Mutating an antibody Fv against a DUF2442 domain-containing protein

The target is a DUF2442 domain-containing protein from the Bacteroidota/Chlorobiota group.

Target sequence: MSKLLNTEITIVKYKIVPSKFGGNRLDLQIKLNGELRVTWTSSEVLIGMIKDIPAEGFPFSTIIKKVNDQHYEFT

Starting Fv, with heavy and light chains each numbered sequentially: VH: EVQLQQSGAELARPGASVKLSCKASGYTLDEDIYQWVKQRPGQGLEWIGAINARLGIARYIQNFKGKATLTADKSSSTAYMQLSSLASEDSAVYYCARDEGDEDLILMEYWGQGTSVTVSS VL: DIVMTQSPASLSMAIGEKVTIRCITSTDIGSRINWYQQKPGEPPKLLISEFGTRQPGVPSRFSSSGYGTDFVFTIENMLSEDVADYYCLQTFDREDTFGGGTKLEIK

Backbone model:
Amino acid sequence: MSKLLNTEITIVKYKIVPSKFGGNRLDLQIKLNGELRVTWTSSEVLIGMIKDIPAEGFPFSTIIKKVNDQHYEFT
Amino acid sequence: EVQLQQSGAELARPGASVKLSCKASGYTLDEDIYQWVKQRPGQGLEWIGAINARLGIARYIQNFKGKATLTADKSSSTAYMQLSSLASEDSAVYYCARDEGDEDLILMEYWGQGTSVTVSS
Amino acid sequence: DIVMTQSPASLSMAIGEKVTIRCITSTDIGSRINWYQQKPGEPPKLLISEFGTRQPGVPSRFSSSGYGTDFVFTIENMLSEDVADYYCLQTFDREDTFGGGTKLEIK
Repeated sequence: MSKLLNTEITIVKYKIVPSKFGGNRLDLQIKLNGELRVTWTSSEVLIGMIKDIPAEGFPFSTIIKKVNDQHYEFT
Repeated sequence: EVQLQQSGAELARPGASVKLSCKASGYTLDEDIYQWVKQRPGQGLEWIGAINARLGIARYIQNFKGKATLTADKSSSTAYMQLSSLASEDSAVYYCARDEGDEDLILMEYWGQGTSVTVSS
Repeated sequence: DIVMTQSPASLSMAIGEKVTIRCITSTDIGSRINWYQQKPGEPPKLLISEFGTRQPGVPSRFSSSGYGTDFVFTIENMLSEDVADYYCLQTFDREDTFGGGTKLEIK
């Protein structure tokens, strides 16, 4: 995740993945410089934001910003 | 680097119980997650379950619920697996495994040498 | 439980050839799959973790690809030291599951 901050990427699709011992993880399939990649985060903020995006809102372009040590946001 | 030392071979009768141990040493981070794997002779690997020693919470695959009980002692860096109501199908090598304790990933990066359990009538 | 269907169960390959092992999952697991190597008398060794990540010291001839339900593990240019059993493991669910394994032998 940290290597993708402050760079425009396209979010193609996502999955919410349960953690073994609590919480959730967010898996993202992204497009960067024409290449498909997969990344992940445990950010509750990104999980909440992406769940509010309807299926027809994908793919979408964004820049991920680090808000504090534990939080990222789509912009 | 993490090293895992498992307890010695066990010989038991049907219906008995055994308690296996797995002691970690070397560098570890804050998360203490131990995972357990079974392998019968000539057979494949079976995931049994995992325990978070910090939280005291265990997860088991369905086939091992009621068979295996996972515990851990964080102060001694030791995880335990008790196998109950032993039967011939419980004869196997049992591995423990863990990672360095990075909170972001839960991997079976480091493995113990395995403990052989033999159940004989 | 997520079922991992690994194929083939056994495979004989010549030195220098490409090895291909497949895992099909009963549900979409994204890229949450691991690959293990096990040589006789040894514990398993993690080769490739989630998202196709090769572990330190693992040669570049080992790779994994796939997303969703269809995954492929590849060894380019097989060597004699690659004779082992290989297993996929899904780590998507709270309870992990191994594939049935593939015995790799020299032809």

Every structure and binding outcome here is computed rather than measured.

1. We begin with two light-chain mutations: phenylalanine 51 to isoleucine and threonine 91 to aspartate. Light Phe51 lies against target Asp27, Val38 and Trp40, while light Thr91 just grazes target Arg25. The pair leaves the Fv a predicted binder about as good as the starting design, which remains our reference, the best so far. Light Ile51 reaches only target Val38, and light Asp91 has no steady partner. Light Ser31 now meets target Val38 and light Glu50 pairs with target Arg25, which may compensate.

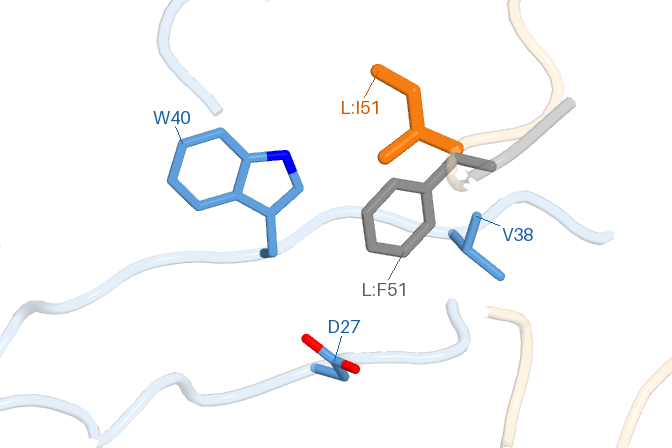
Light phenylalanine 51 (old side chain, gray) to isoleucine (new, orange), with target Asp27, Val38 and Trp40 in blue. The close-ups each come from a single predicted structure, whose polar contacts are dashed; some don't hold up in repeat predictions, and the text doesn't count them.

2. Next come heavy leucine 105 to arginine and light arginine 94 to glutamine. The leucine rests on target Trp40; the outgoing arginine touches target Pro18 and Lys20 and hydrogen-bonds to the backbone of target Ser19. In silico, affinity improves, and this variant becomes the reference. Both new residues keep those contacts, and light Glu50 and Thr91 gain polar links to target Arg25. Removing a positive charge beside target Lys20 plausibly helps, though we cannot separate the two mutations.

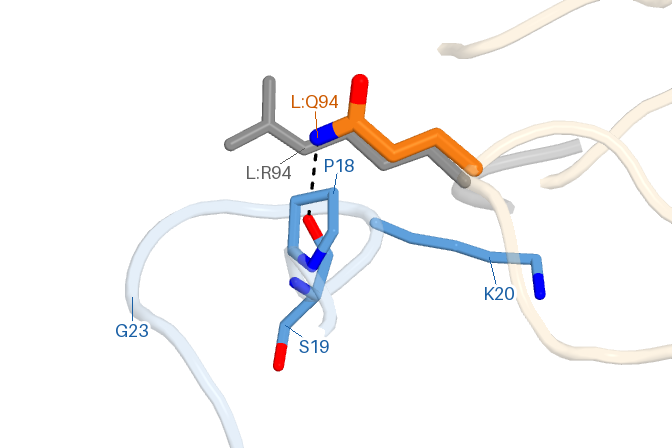
Light arginine 94 to glutamine, beside target Pro18, Ser19 and Lys20.

3. Now we change heavy asparagine 52 to tyrosine and light arginine 32 to leucine. The asparagine touches target Phe21; the arginine lies against the like-charged target Arg25 and forms a salt bridge with target Asp27. The predicted outcome is a large loss of binding, so neither is kept. The variant cannot be placed reliably on the target. Leucine's inability to bond with target Asp27 is one possible cause.

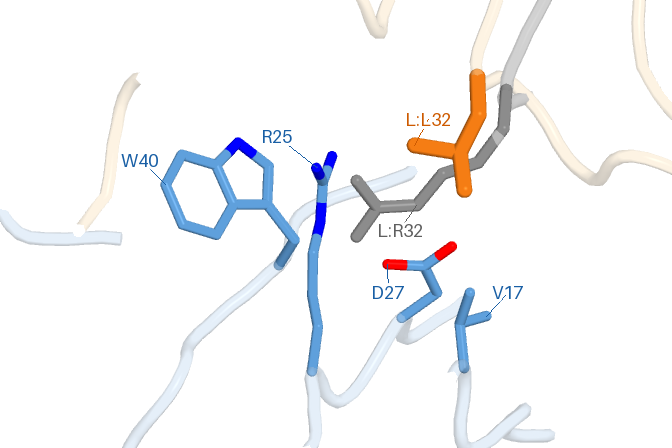
Light arginine 32 to leucine, with target Arg25, Asp27 and Trp40.

4. Consider heavy isoleucine 57 to threonine with light phenylalanine 92 to valine. The isoleucine sits on target Phe21, the phenylalanine on target Lys15 and Val17. With these mutations, the Fv is expected to grip far worse, and the reference stands. No dependable binding geometry emerges, but both side chains shrink, so lost nonpolar packing is a reasonable guess.

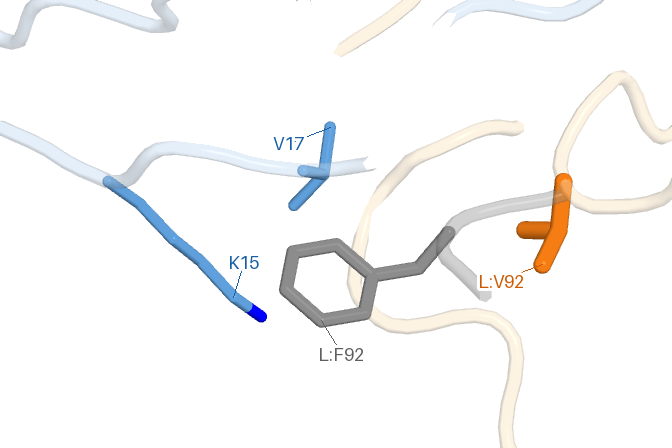
Light phenylalanine 92 to valine, near target Lys15 and Val17.

5. This variant takes light arginine 32 to asparagine and light aspartate 96 to asparagine. The old residues form salt bridges with target Asp27 and Lys20, respectively. Carrying both mutations, the Fv is severely impaired in modelled binding relative to the reference, and we drop them. Its position on the target is uncertain; giving up both charge pairs at once may be too costly.

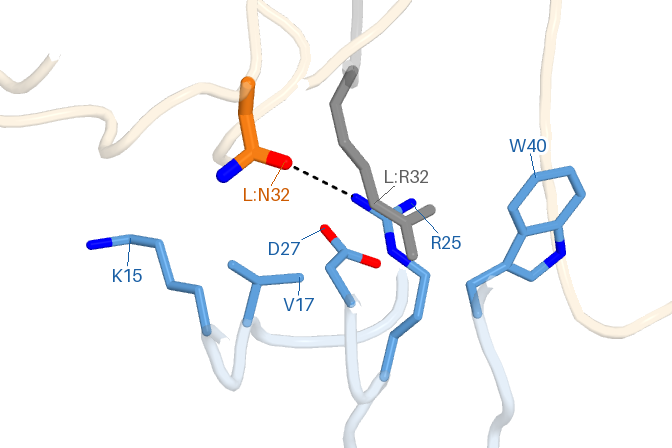
Light arginine 32 to asparagine, with target Arg25, Asp27 and Trp40.

6. Light aspartate 96 to asparagine returns, now with light isoleucine 33 to leucine. The aspartate pairs with target Lys20, while the isoleucine has no lasting target contact. The mutations leave a far weaker predicted binder, with no trustworthy placement, and are discarded. Suspicion falls on light Asn96, shared with the previous variant, although it is never tested alone.

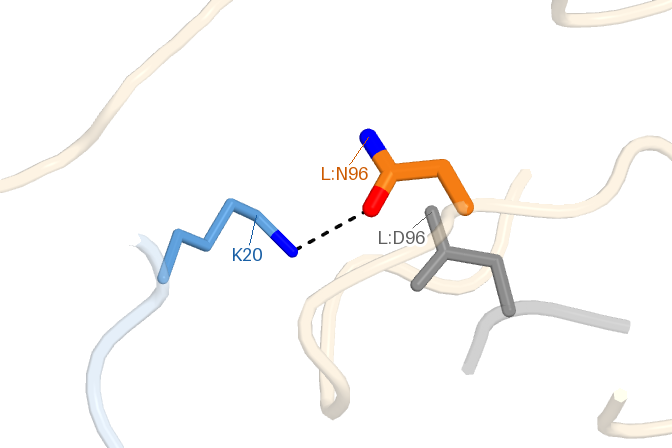
Light aspartate 96 to asparagine, beside target Lys20.

7. Here we have heavy arginine 59 to tryptophan and light phenylalanine 92 to tyrosine. The arginine hydrogen-bonds to the backbone of target Lys20 and touches target Phe21; the phenylalanine covers target Lys15 and Val17. Computed affinity declines sharply, so we keep the reference. The complex is too uncertain to read contacts from. Either the bulky indole or the added hydroxyl might fit poorly.

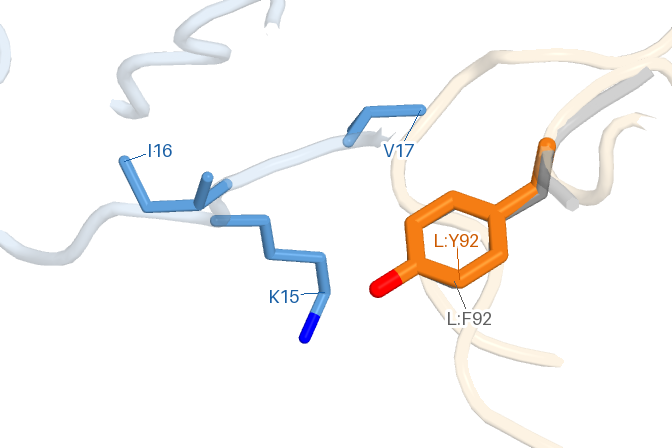
Light phenylalanine 92 to tyrosine, laid onto the earlier design's pose, with target Lys15, Ile16 and Val17.

8. Three mutations arrive together: heavy isoleucine 106 to methionine, light glycine 30 to phenylalanine and light arginine 32 to tryptophan. The isoleucine contacts target Lys20 and Phe21, the glycine only brushes target Lys15, and the arginine sits against target Arg25 while pairing with target Asp27. The modelled outcome is a gain in binding, giving us a new reference. Light Phe30 spreads across the target's strands, touching Lys13, Tyr14, Lys15, Asp27, Leu28, Gln29 and Val38. Light Trp32 lies against target Arg25 and Trp40 and hydrogen-bonds to target Asp27, and heavy Met106 keeps its predecessor's partners. Light Asp28 and Tyr67 pick up contacts, while heavy Trp47, Ala50 and Asp104 lose some. The added aromatic surface probably helps, but the credit belongs to the set.

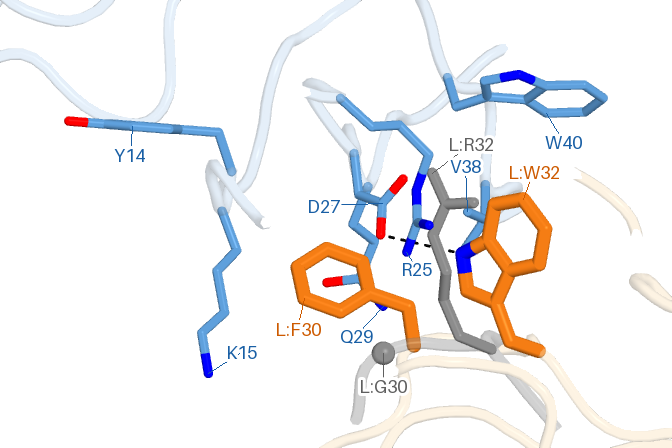
Light glycine 30 to phenylalanine and arginine 32 to tryptophan, with target Tyr14, Lys15, Arg25, Asp27 and Trp40.

9. We move to heavy isoleucine 57 to phenylalanine and light glutamine 94 to lysine. The isoleucine touches target Phe21; the glutamine touches target Pro18 and Lys20 and bonds to the backbone of target Ser19. With this pair, the predicted grip is far worse, and the reference holds. We get no reliable structure to explain it. Repulsion from target Lys20 could contribute, although the starting design accommodates arginine at light position 94.

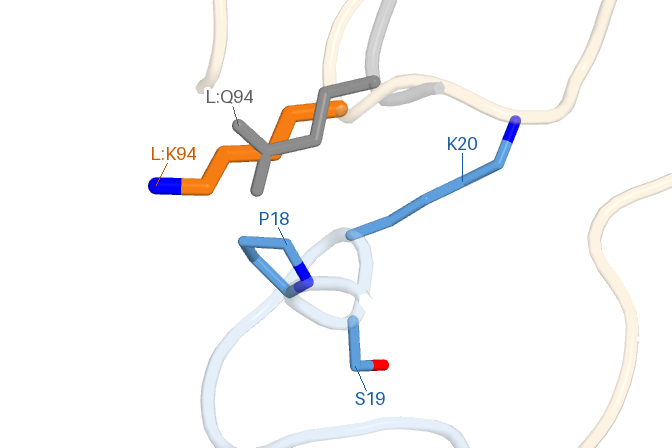
Light glutamine 94 to lysine, beside target Pro18, Ser19 and Lys20.

10. Both mutations are now in the heavy chain: isoleucine 51 to valine and arginine 59 to proline. The isoleucine scarcely reaches target Phe21, and the arginine bonds to the backbone of target Lys20. Carrying these, the Fv is greatly impaired in computed binding, so we set them aside. The valine stays peripheral, and the proline touches target Lys20 and Phe21 without the hydrogen bond. Light Tyr67 and Thr91 also lose hydrogen bonds to the target. Proline cannot donate such a bond and constrains the backbone, either of which may matter.

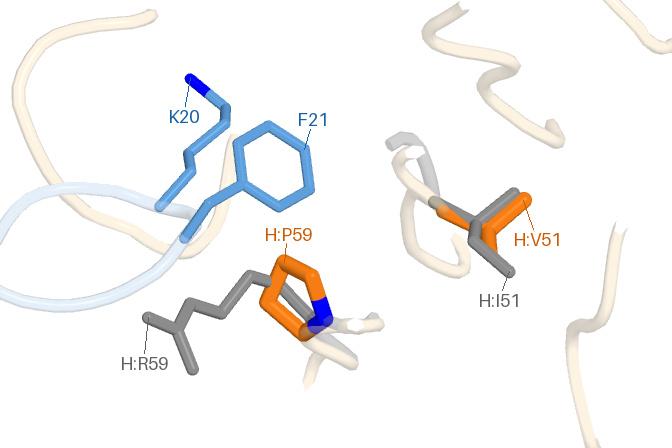
Heavy arginine 59 to proline and isoleucine 51 to valine near target Lys20 and Phe21, with the old binder laid onto the new pose.

11. Take heavy isoleucine 57 to tyrosine with heavy arginine 59 to histidine. The old residues contact target Phe21 and the backbone of target Lys20, respectively. The mutations leave a roughly equal predicted binder, and the reference is unchanged. Both new rings meet target Phe21, and histidine preserves the backbone hydrogen bond, which may explain the tolerance despite some lost light-chain contacts.

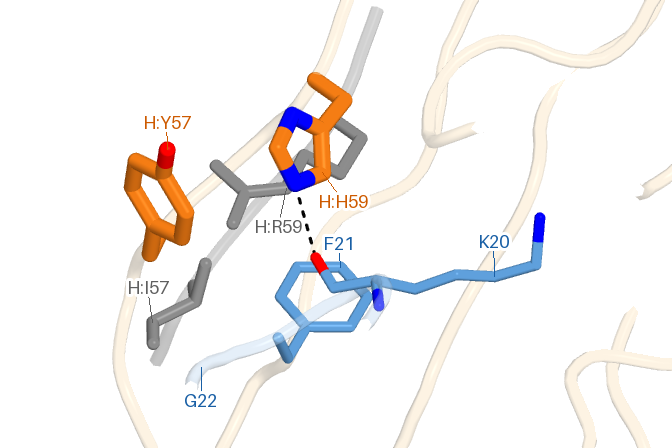
Heavy arginine 59 to histidine and isoleucine 57 to tyrosine, with target Lys20, Phe21 and Gly22.

12. In the light chain, we change threonine 91 to serine and glutamate 95 to leucine. The threonine makes a backbone hydrogen bond with target Lys20; the glutamate has no steady partner. In silico, affinity is on par with the reference, which we retain. Serine keeps the bond and leucine stays out of contact, probably explaining the tie. Notice that light Asp96 loses its salt bridge to target Lys20, so that bridge seems dispensable here.

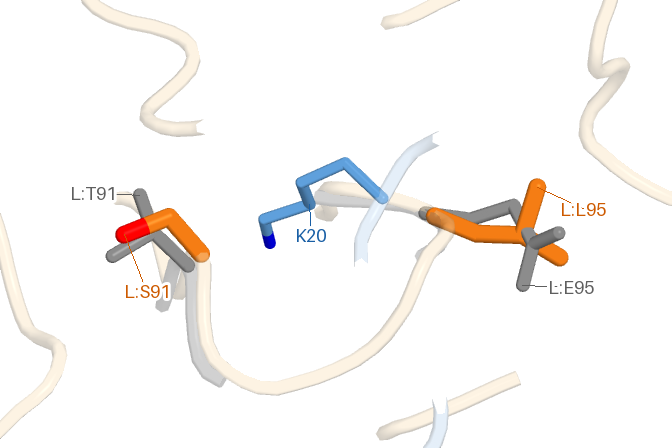
Light threonine 91 to serine and glutamate 95 to leucine, with target Lys20.

13. Next are heavy isoleucine 51 to tryptophan and light phenylalanine 30 to aspartate. The isoleucine only skims target Phe21, whereas the phenylalanine covers the strands around target Lys15 and Asp27. The expected outcome is a large loss of binding, and neither goes forward. Without a dependable complex, we can only infer why: aspartate gives up the ring and brings negative charge near target Asp27, while tryptophan may crowd the heavy chain.

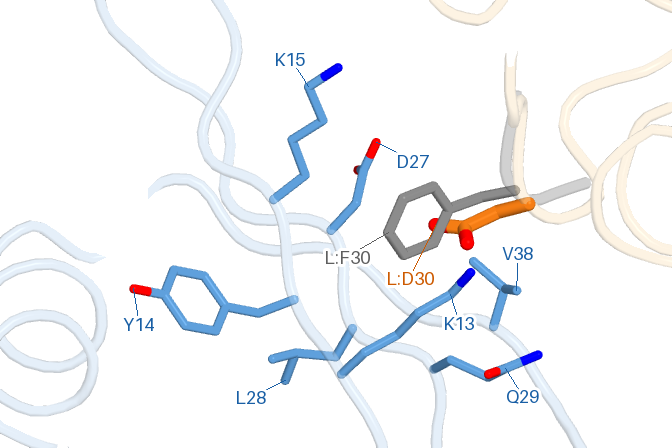
Light phenylalanine 30 to aspartate, laid onto the earlier design's pose, with target Lys13, Lys15, Asp27 and Val38.

14. This variant combines heavy glycine 101 to tyrosine with light aspartate 93 to threonine. The glycine has no consistent target contact, and the aspartate makes a backbone hydrogen bond with target Lys20. With both mutations, the Fv is predicted to grip better and becomes the reference. Threonine keeps the bond, tyrosine finds no steady partner, and light Phe30 loses touch with target Lys13. The contacts do not explain this gain.

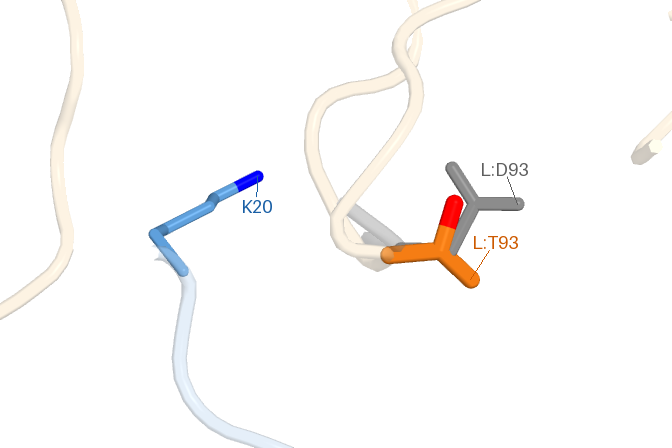
Light aspartate 93 to threonine, beside target Lys20.

15. Now take heavy asparagine 52 to tyrosine with light tryptophan 32 to arginine. The asparagine touches target Phe21; the tryptophan contacts target Arg25 and Trp40 and hydrogen-bonds to target Asp27. Carrying these, the Fv is improved in predicted binding over the reference, and both are kept. Heavy Tyr52 rests on target Phe21, joined by heavy Arg59, and light Arg32 restores the salt bridge to target Asp27 despite the neighbouring positive charge. Either could help. The same tyrosine appears in variant 3, which points toward the leucine as the problem there, though the backgrounds differ.

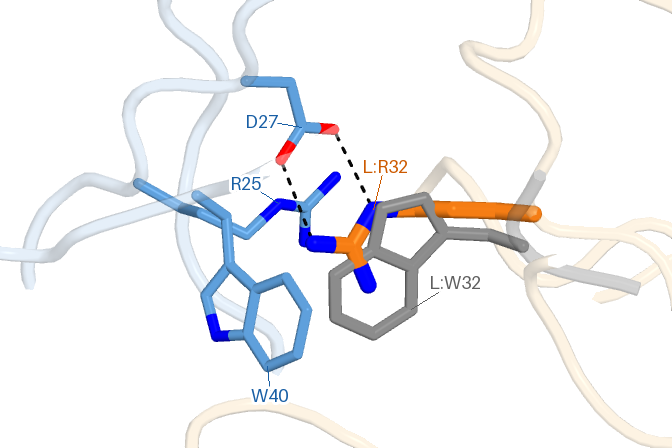
Light tryptophan 32 to arginine, with target Arg25, Asp27 and Trp40.

That last variant is the best overall, predicted to bind far better than the start, with a confidently modelled interface. It carries heavy Tyr52, Tyr101, Arg105 and Met106, and light Phe30, Thr93 and Gln94.

Final sequence: VH: EVQLQQSGAELARPGASVKLSCKASGYTLDEDIYQWVKQRPGQGLEWIGAIYARLGIARYIQNFKGKATLTADKSSSTAYMQLSSLASEDSAVYYCARDEYDEDRMLMEYWGQGTSVTVSS VL: DIVMTQSPASLSMAIGEKVTIRCITSTDIFSRINWYQQKPGEPPKLLISEFGTRQPGVPSRFSSSGYGTDFVFTIENMLSEDVADYYCLQTFTQEDTFGGGTKLEIK

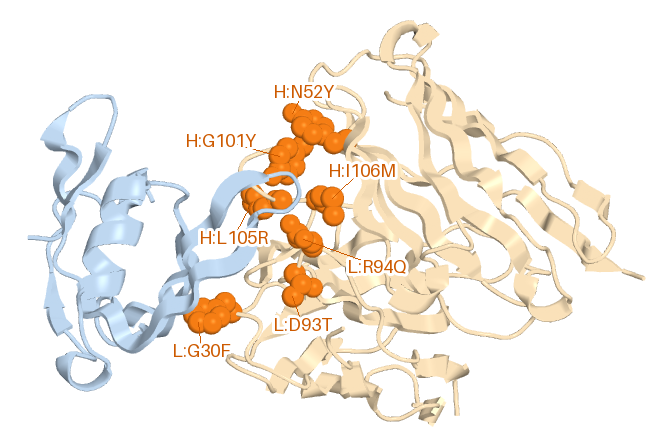
The whole final complex, with the target pale blue, the binder pale orange and side chains that differ from the start as orange spheres.

So what does this target want? At its Lys20 and Phe21 loop, the predictions favor nonpolar and aromatic packing, supplied by heavy Ile33, Tyr52, Ile57, Met106 and, in the final complex, Tyr101. They also favor hydrogen bonds to this stretch, from arginine or histidine at heavy 59, a neutral glutamine at light 94, and backbone links at light 91 and 93. Acidic residues meet the nearby positive charges: light Asp96 pairs with target Lys20, and heavy Asp104 with target Arg25.

On the target's strands, the predictions favor phenylalanine at light 30 and 92, and a residue at light 32 that can bond to target Asp27, either arginine or tryptophan. A hydrophobic residue at light 51 suits target Val38.

They disfavor variants with proline or tryptophan at heavy 59, aspartate at light 30, leucine or asparagine at light 32, valine or tyrosine at light 92, lysine at light 94, or asparagine at light 96. Each of those comes with a second mutation, so the blame on any single one remains an inference.